Minibinder design against a Bacteroidota DUF3127 protein

The target is a DUF3127 domain-containing protein from Bacteroidota, possibly a single domain of it, with this sequence: MSLELKGRLVQKLQKESGEGRNGRWEKQQFVIETQEQYPKKVCIVCWGDKISMLDSLNEGDQLNVSVNIESREYNSRWYTDVRAWRIERVAGEDPSPGELPGDFSQELPPPEIEDADTTDDLPF

The site is a set of strands and a neighboring loop, where exposed aromatic rings lie among acidic and basic side chains.

The starting design is an 80-residue minibinder: SYYIEYYEFIDLYEREEDGETIYVFDFEATDNNGEKFLAWAGIDENGRVQYASTTEYYYGYVFLDFINDDMALDLFEKYQ

Computed backbone of the complex, before any changes:
């Protein structure tokens, strides 16, 4: 039904706001890294009230992000939005299958790596 | 400061998002310096603006704030 992107939260970018007579617009971008042999980063935007979805997330969290991807043409250019409307933290283990995707991505032994591979930065 | 001076309606379409019908309205907006840009907003079945975006990165919330004042309800009723 919905379009979903899965990945590990890499960073939350600086929240941006601008001035209008009513004070502010707000958006916040965040980047996930896909779970592929050669991981790809996807920058996704939250607008307005959806920014609160990011408040509970920490770098390293495994996410399932429901997105709307839509493009519009204007003045012979195409503009594409990747906009989050729902974010779920994936329950369970850190699947970091590509902790080093070039070397280990295809053969993640079941628990041996995860047991020892708790990142010092973030609990999973 | 920057603000939207007026807009022109371009299109309306609807879609389902997370079990709700969202009505998406496209506009050409004109700022107080005469610059034109495309903007769009998703409005739910209750007339609430759920999101907004623009071709010009810096105008998003200005457009959202502008539409939230009066126009979301007007657009919902006028082009429903």

Every structure and binding outcome here is a computed prediction, and none is measured. Each round mutates the best design so far, and mutations carry forward only if the variant ranks better.

Round 1, D26→L + D65→G, scores below the starting design. Binder D26, on strand 2, forms a salt bridge with target R72, and binder D65, on helix 1, hydrogen-bonds to target N22. The variant cannot be placed reliably. Leucine cannot pair with a charge and glycine tends to loosen a helix, so either could be responsible.

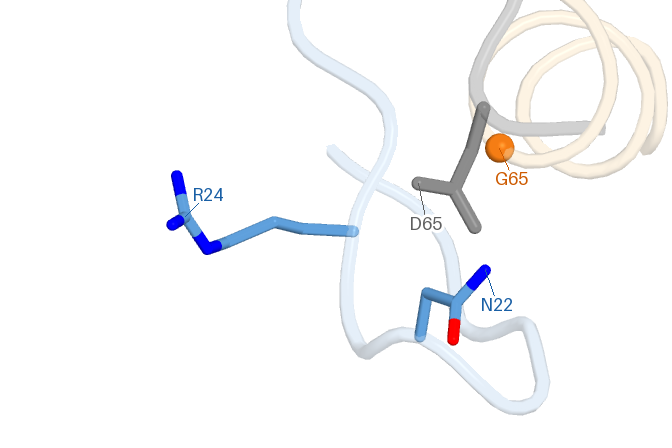
D65→G near target N22 and R24, with the old side chain gray, the new one orange and target residues blue. In every panel, a dashed line is a polar contact in that particular model; the description keeps to bonds found in a majority of the models.

In round 2, F37→D + W40→R ranks worse. On binder strand 3, F37 only grazes target Y74, but W40 lies against target R72 and hydrogen-bonds to target D81. No dependable complex emerges. An arginine might be repelled by target R72, and aspartate may destabilize the strand.

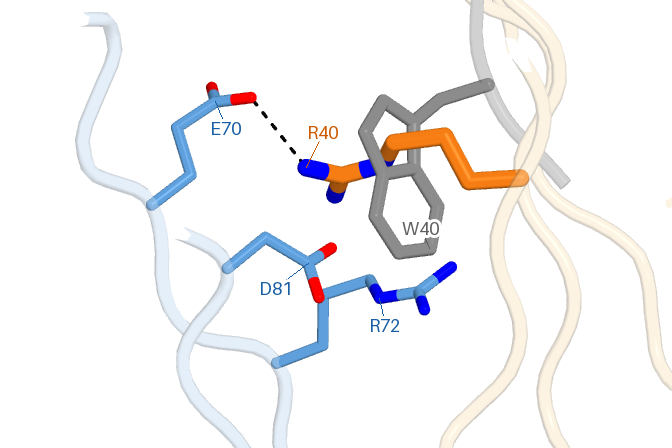
W40→R with target E70, R72 and D81.

Round 3 tries E16→A + A52→P, which is predicted to diminish binding. Binder E16, on strand 1, has no consistent partner, and A52, on strand 4, merely brushes target W47. These contacts do not explain the result, and the variant's placement is uncertain, though proline may disrupt the strand's backbone hydrogen bonds.

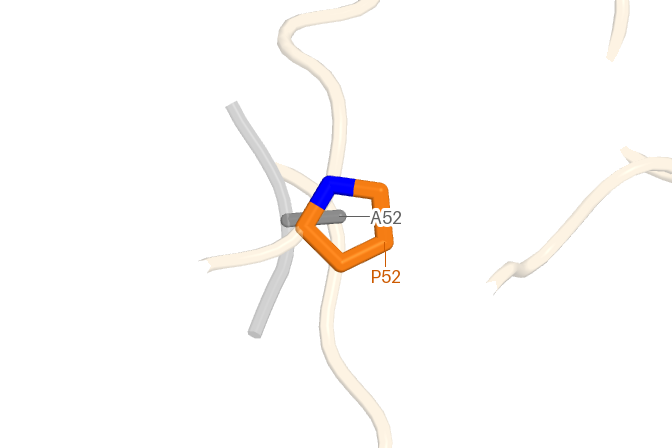
A52→P in the binder.

E28→D + Y57→I, in round 4, ranks worse. Binder E28, on strand 2, hydrogen-bonds to target Y74, while Y57, on helix 1, hydrogen-bonds to target E16 and rests on target K27. The new contacts are unresolved, but aspartate may be too short to reach, and isoleucine has neither ring nor hydroxyl.

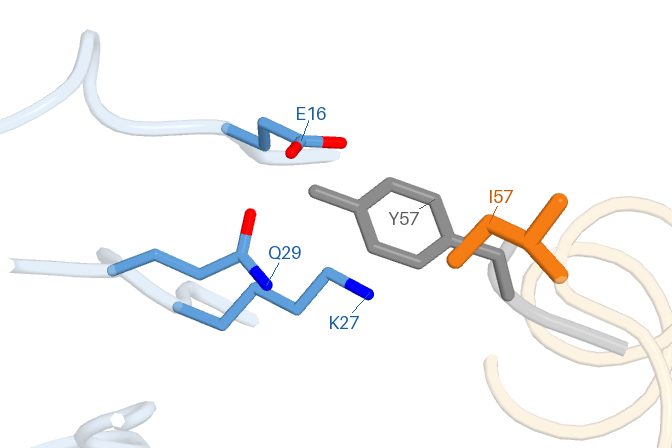
Y57→I beside target E16, K27 and Q29.

Round 5, Y2→F + Y57→F, probably ranks worse. Binder Y2 sits in a loop with no lasting target contact, so suspicion falls on losing the Y57 hydroxyl that bonds to target E16. Without a trustworthy model of the complex, this remains tentative.

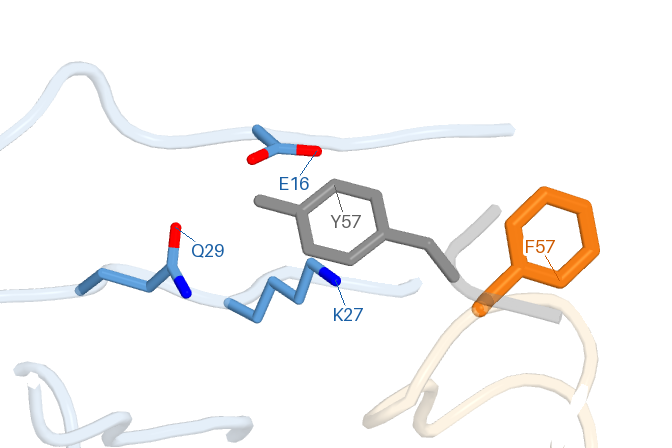
Y57→F beside target E16, K27 and Q29.

With W40→Q + V62→I, round 6 scores below the starting design. Binder V62, on helix 1, hardly reaches target G20, whereas W40 offers a broad ring to target R72 and D81. The variant finds no clear position, plausibly because glutamine cannot replace that flat surface.

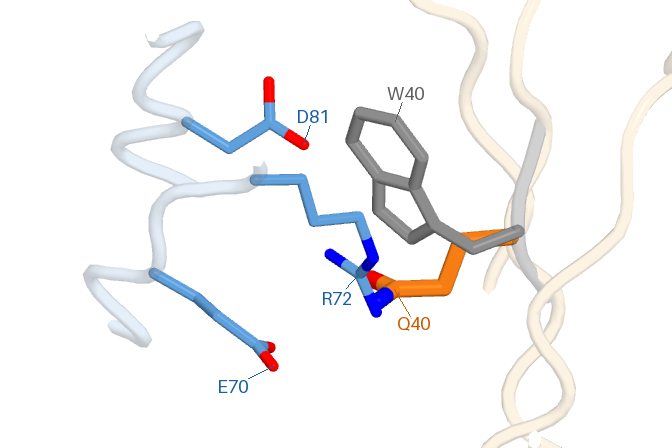
W40→Q with target E70, R72 and D81.

Round 7 brings E17→S + L38→K and is predicted to diminish binding. Binder E17, on strand 1, pairs with target R83, and L38, on strand 3, nestles against target R72 and Y74. The new arrangement is uncertain, but removing an acid and adding a base both seem ill suited to these arginines.

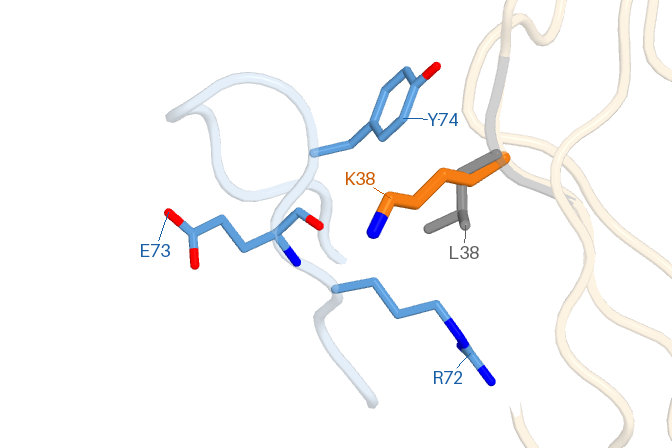
L38→K near target R72, E73 and Y74.

In round 8, Y51→F + S53→P ranks worse. Both mutations remove hydroxyls from binder strand 4, where Y51 hydrogen-bonds to target R83 and S53 to target D81. No reliable complex is predicted, and the loss of those bonds cannot be separated from proline's likely distortion of the strand.

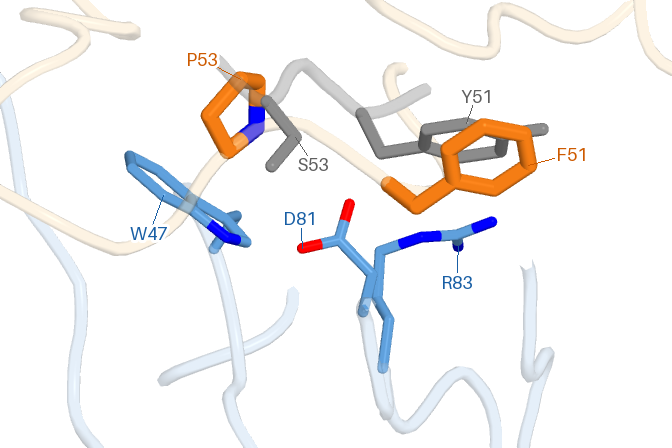
Y51→F + S53→P with target W47, D81 and R83.

Round 9, V62→I + D65→I, scores about level with the starting design and is not kept. Isoleucine cannot reproduce the side-chain hydrogen bond from binder D65 to target N22, so that bond looks dispensable, although the variant's placement is unsure. The result also points toward W40→Q as the costly mutation in round 6.

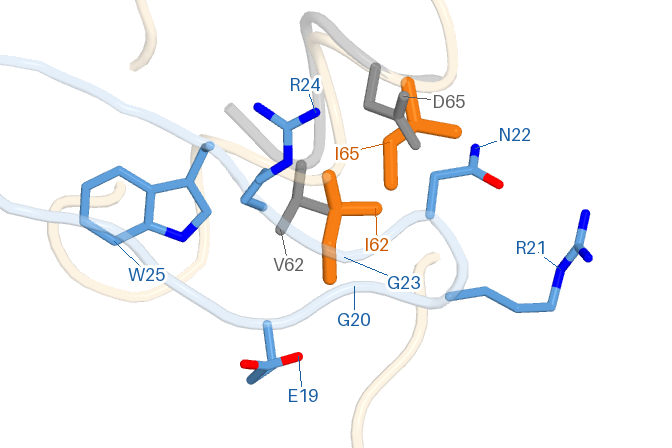
V62→I + D65→I along target residues E19 to W25.

G60→M + D65→Y, in round 10, is predicted to boost binding and becomes the best design so far. On helix 1, binder G60 scarcely meets target W47, whereas methionine settles against its ring. Binder Y65 trades the bond to target N22 for light contact with target E19, G20 and R21. Binder Y61 gains a hydrogen bond to target E16 and binder N68 meets target R21, while binder Y57 leaves target K27. Added nonpolar contact and a steadier helix may both help, but neither mutation is tested alone.

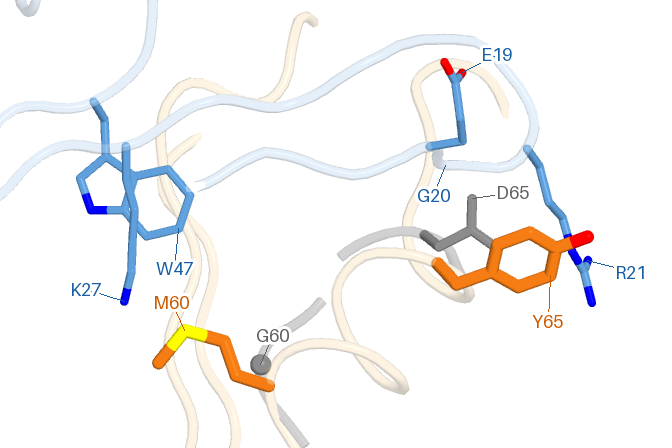
G60→M + D65→Y with target E19, G20, R21, K27 and W47.

Round 11, D26→E + Y51→L, ranks far worse than the best design so far. There, binder Y51 lies against target W47 and R83 and hydrogen-bonds to the latter, a dual role leucine cannot fill. Glutamate keeps the charge of binder D26, but its extra length may misalign the salt bridge to target R72. The variant has no well-defined docking.

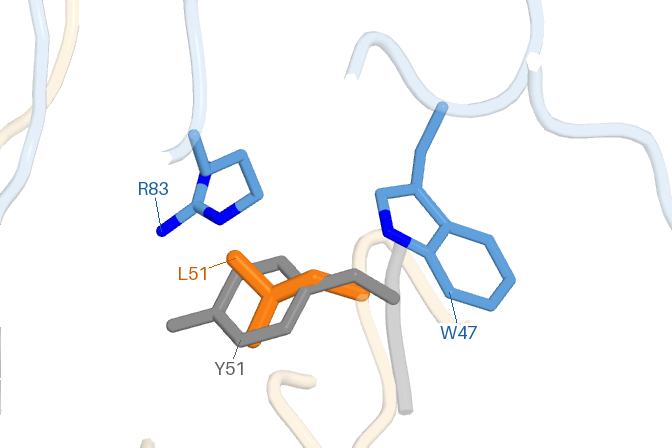
Y51→L with target W47 and R83.

In round 12, D18→R + T55→W scores far below the best design so far. Both are binder loop positions: D18 touches target W85 and pairs with target R86, and T55 fits against target Y74 and Y79. The new complex is unresolved, but charge repulsion at the first position and crowding at the second are plausible causes.

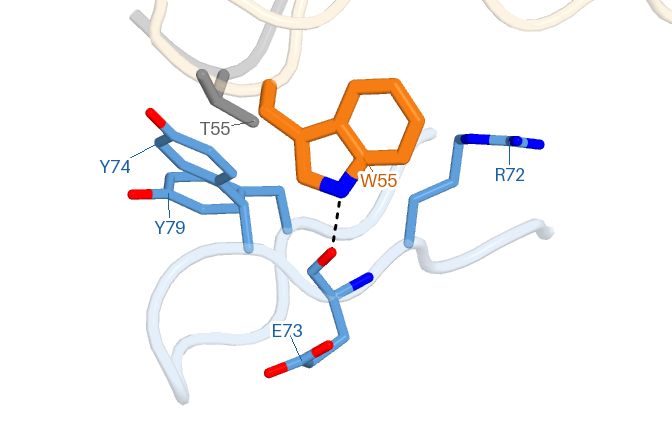
T55→W near target R72, Y74 and Y79.

Round 13 makes S53→H + Y61→L, which leaves the ranking essentially unchanged and is set aside. Histidine contacts target D81 more fully than serine does, and leucine still leans on target W25 but cannot bond to target E16. Binder W40 loses target D81, and binder Y13 its hydrogen bond to target E70. Gains elsewhere, including binder A52 against target W47, may compensate.

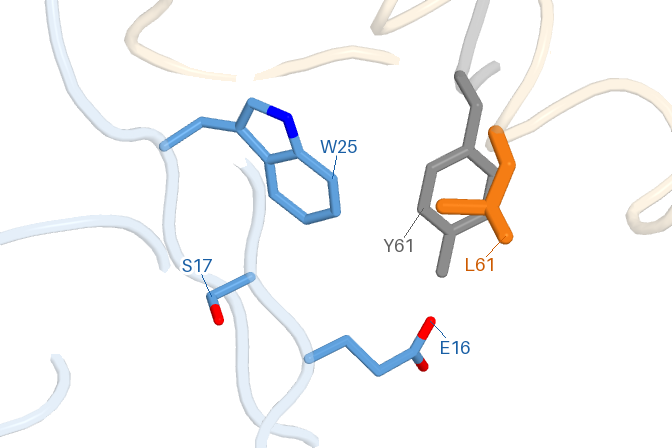
Y61→L beside target E16, S17 and W25.

With R15→N + T55→A, round 14 ranks far better, and both mutations carry forward. On strand 1, binder R15 forms a salt bridge with target E70 but sits close to the positive target R72 and R83. Neutral asparagine hydrogen-bonds to target E70 and touches target N68, presumably relieving repulsion. Alanine keeps contact with target Y79 and lets go of target Y74. Binder E17, S53 and M60 gain contacts with target N68, W47 and W25, respectively, while binder W40 loses its hydrogen bond to target D81. The credit belongs to the pair.

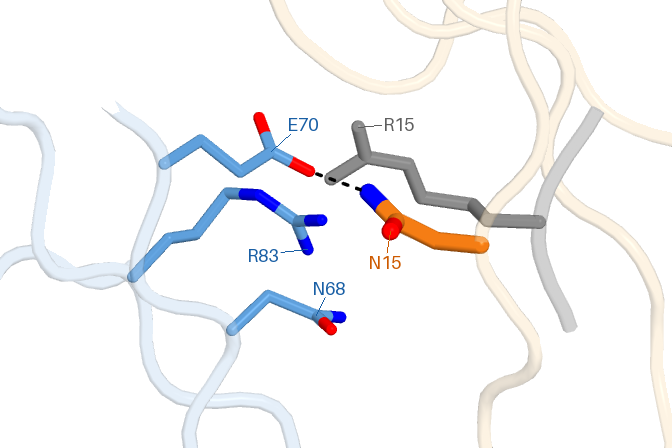
R15→N with target N68, E70 and R83.

Round 15, Y61→N + L64→M, is predicted to diminish binding relative to that design. On helix 1, binder N61 loses tyrosine's bond to target E16 and only skims target W25. Binder L64 spans target W25 and W47, while methionine keeps only the former. Since leucine at binder position 61 is tolerated in round 13, thinner coverage of the tryptophans may matter more than the lost bond.

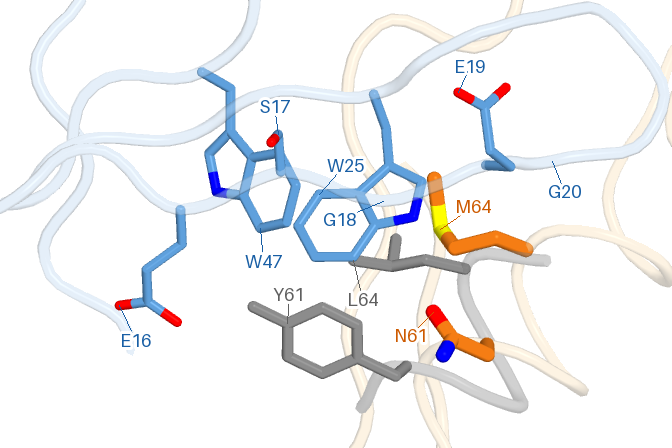
Y61→N + L64→M near target E16, W25 and W47.

D26→T + L64→R, in round 16, ranks worse. Threonine gives up the salt bridge and hardly reaches target R72. Arginine still lies across target W25 and W47, though it brings a charge to a nonpolar patch. Binder F66 and D69 also lose backbone hydrogen bonds to target R21 and N22. Either mutation could account for the drop.

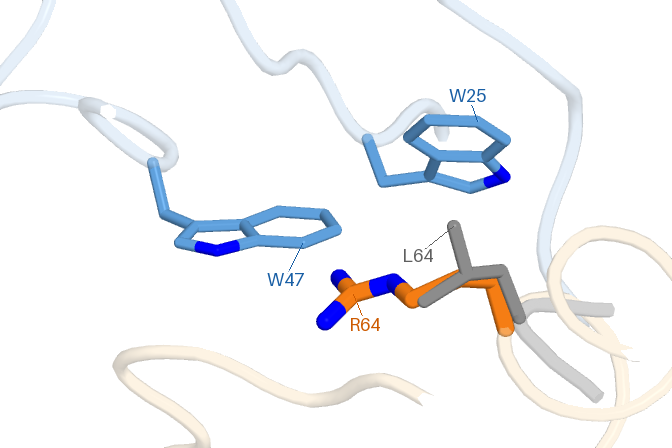
L64→R with target W25 and W47.

Round 17, Y61→M + F66→G, scores far below the best design so far. Binder F66, on helix 1, rests on target R21 and bonds to it through the backbone. The variant cannot be positioned with confidence. Methionine removes the hydroxyl of binder Y61, but so does the tolerated leucine, making glycine's lost ring and added flexibility the likelier cause.

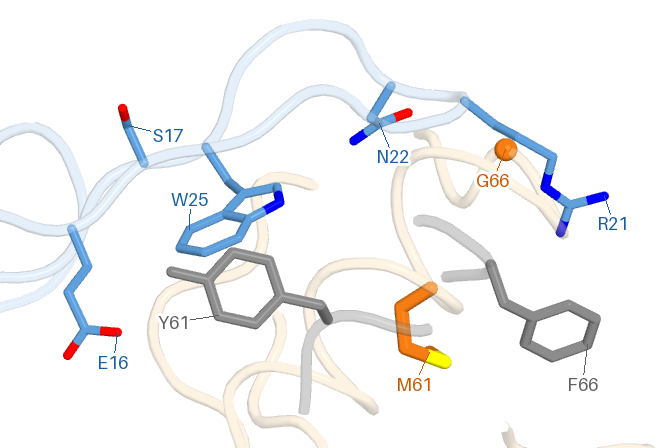
Y61→M + F66→G near target E16, R21, N22 and W25.

The overall best is the round 14 design, which carries R15→N + T55→A + G60→M + D65→Y, ranks far better than the start and has a confidently predicted interface: SYYIEYYEFIDLYENEEDGETIYVFDFEATDNNGEKFLAWAGIDENGRVQYASTAEYYYMYVFLYFINDDMALDLFEKYQ

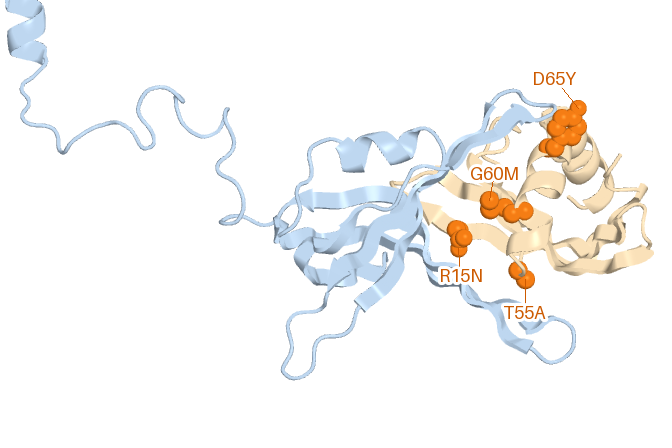
The final complex, with the target pale blue, the binder pale orange and side chains that differ from the start as orange spheres.

The predictions favor a binder whose strands meet target R72 and R83 with acids at D26 and E17, flanked by nonpolar L38 and aromatic Y13, W40 and Y51. They also favor a neutral polar residue at binder position 15 facing target E70, a glutamate at 28 reaching target Y74, and a small residue at 55 beside target Y79. On binder helix 1, they favor tyrosine at 57 for target E16, sizable hydrophobic side chains at 60, 61 and 64 over target W25 and W47, and rings at 65 and 66 against target R21. Because all mutations come in pairs, these preferences are inferences. The predictions argue against positive charge near the target's arginines, proline in the binder's strands and glycine in its contacting helix.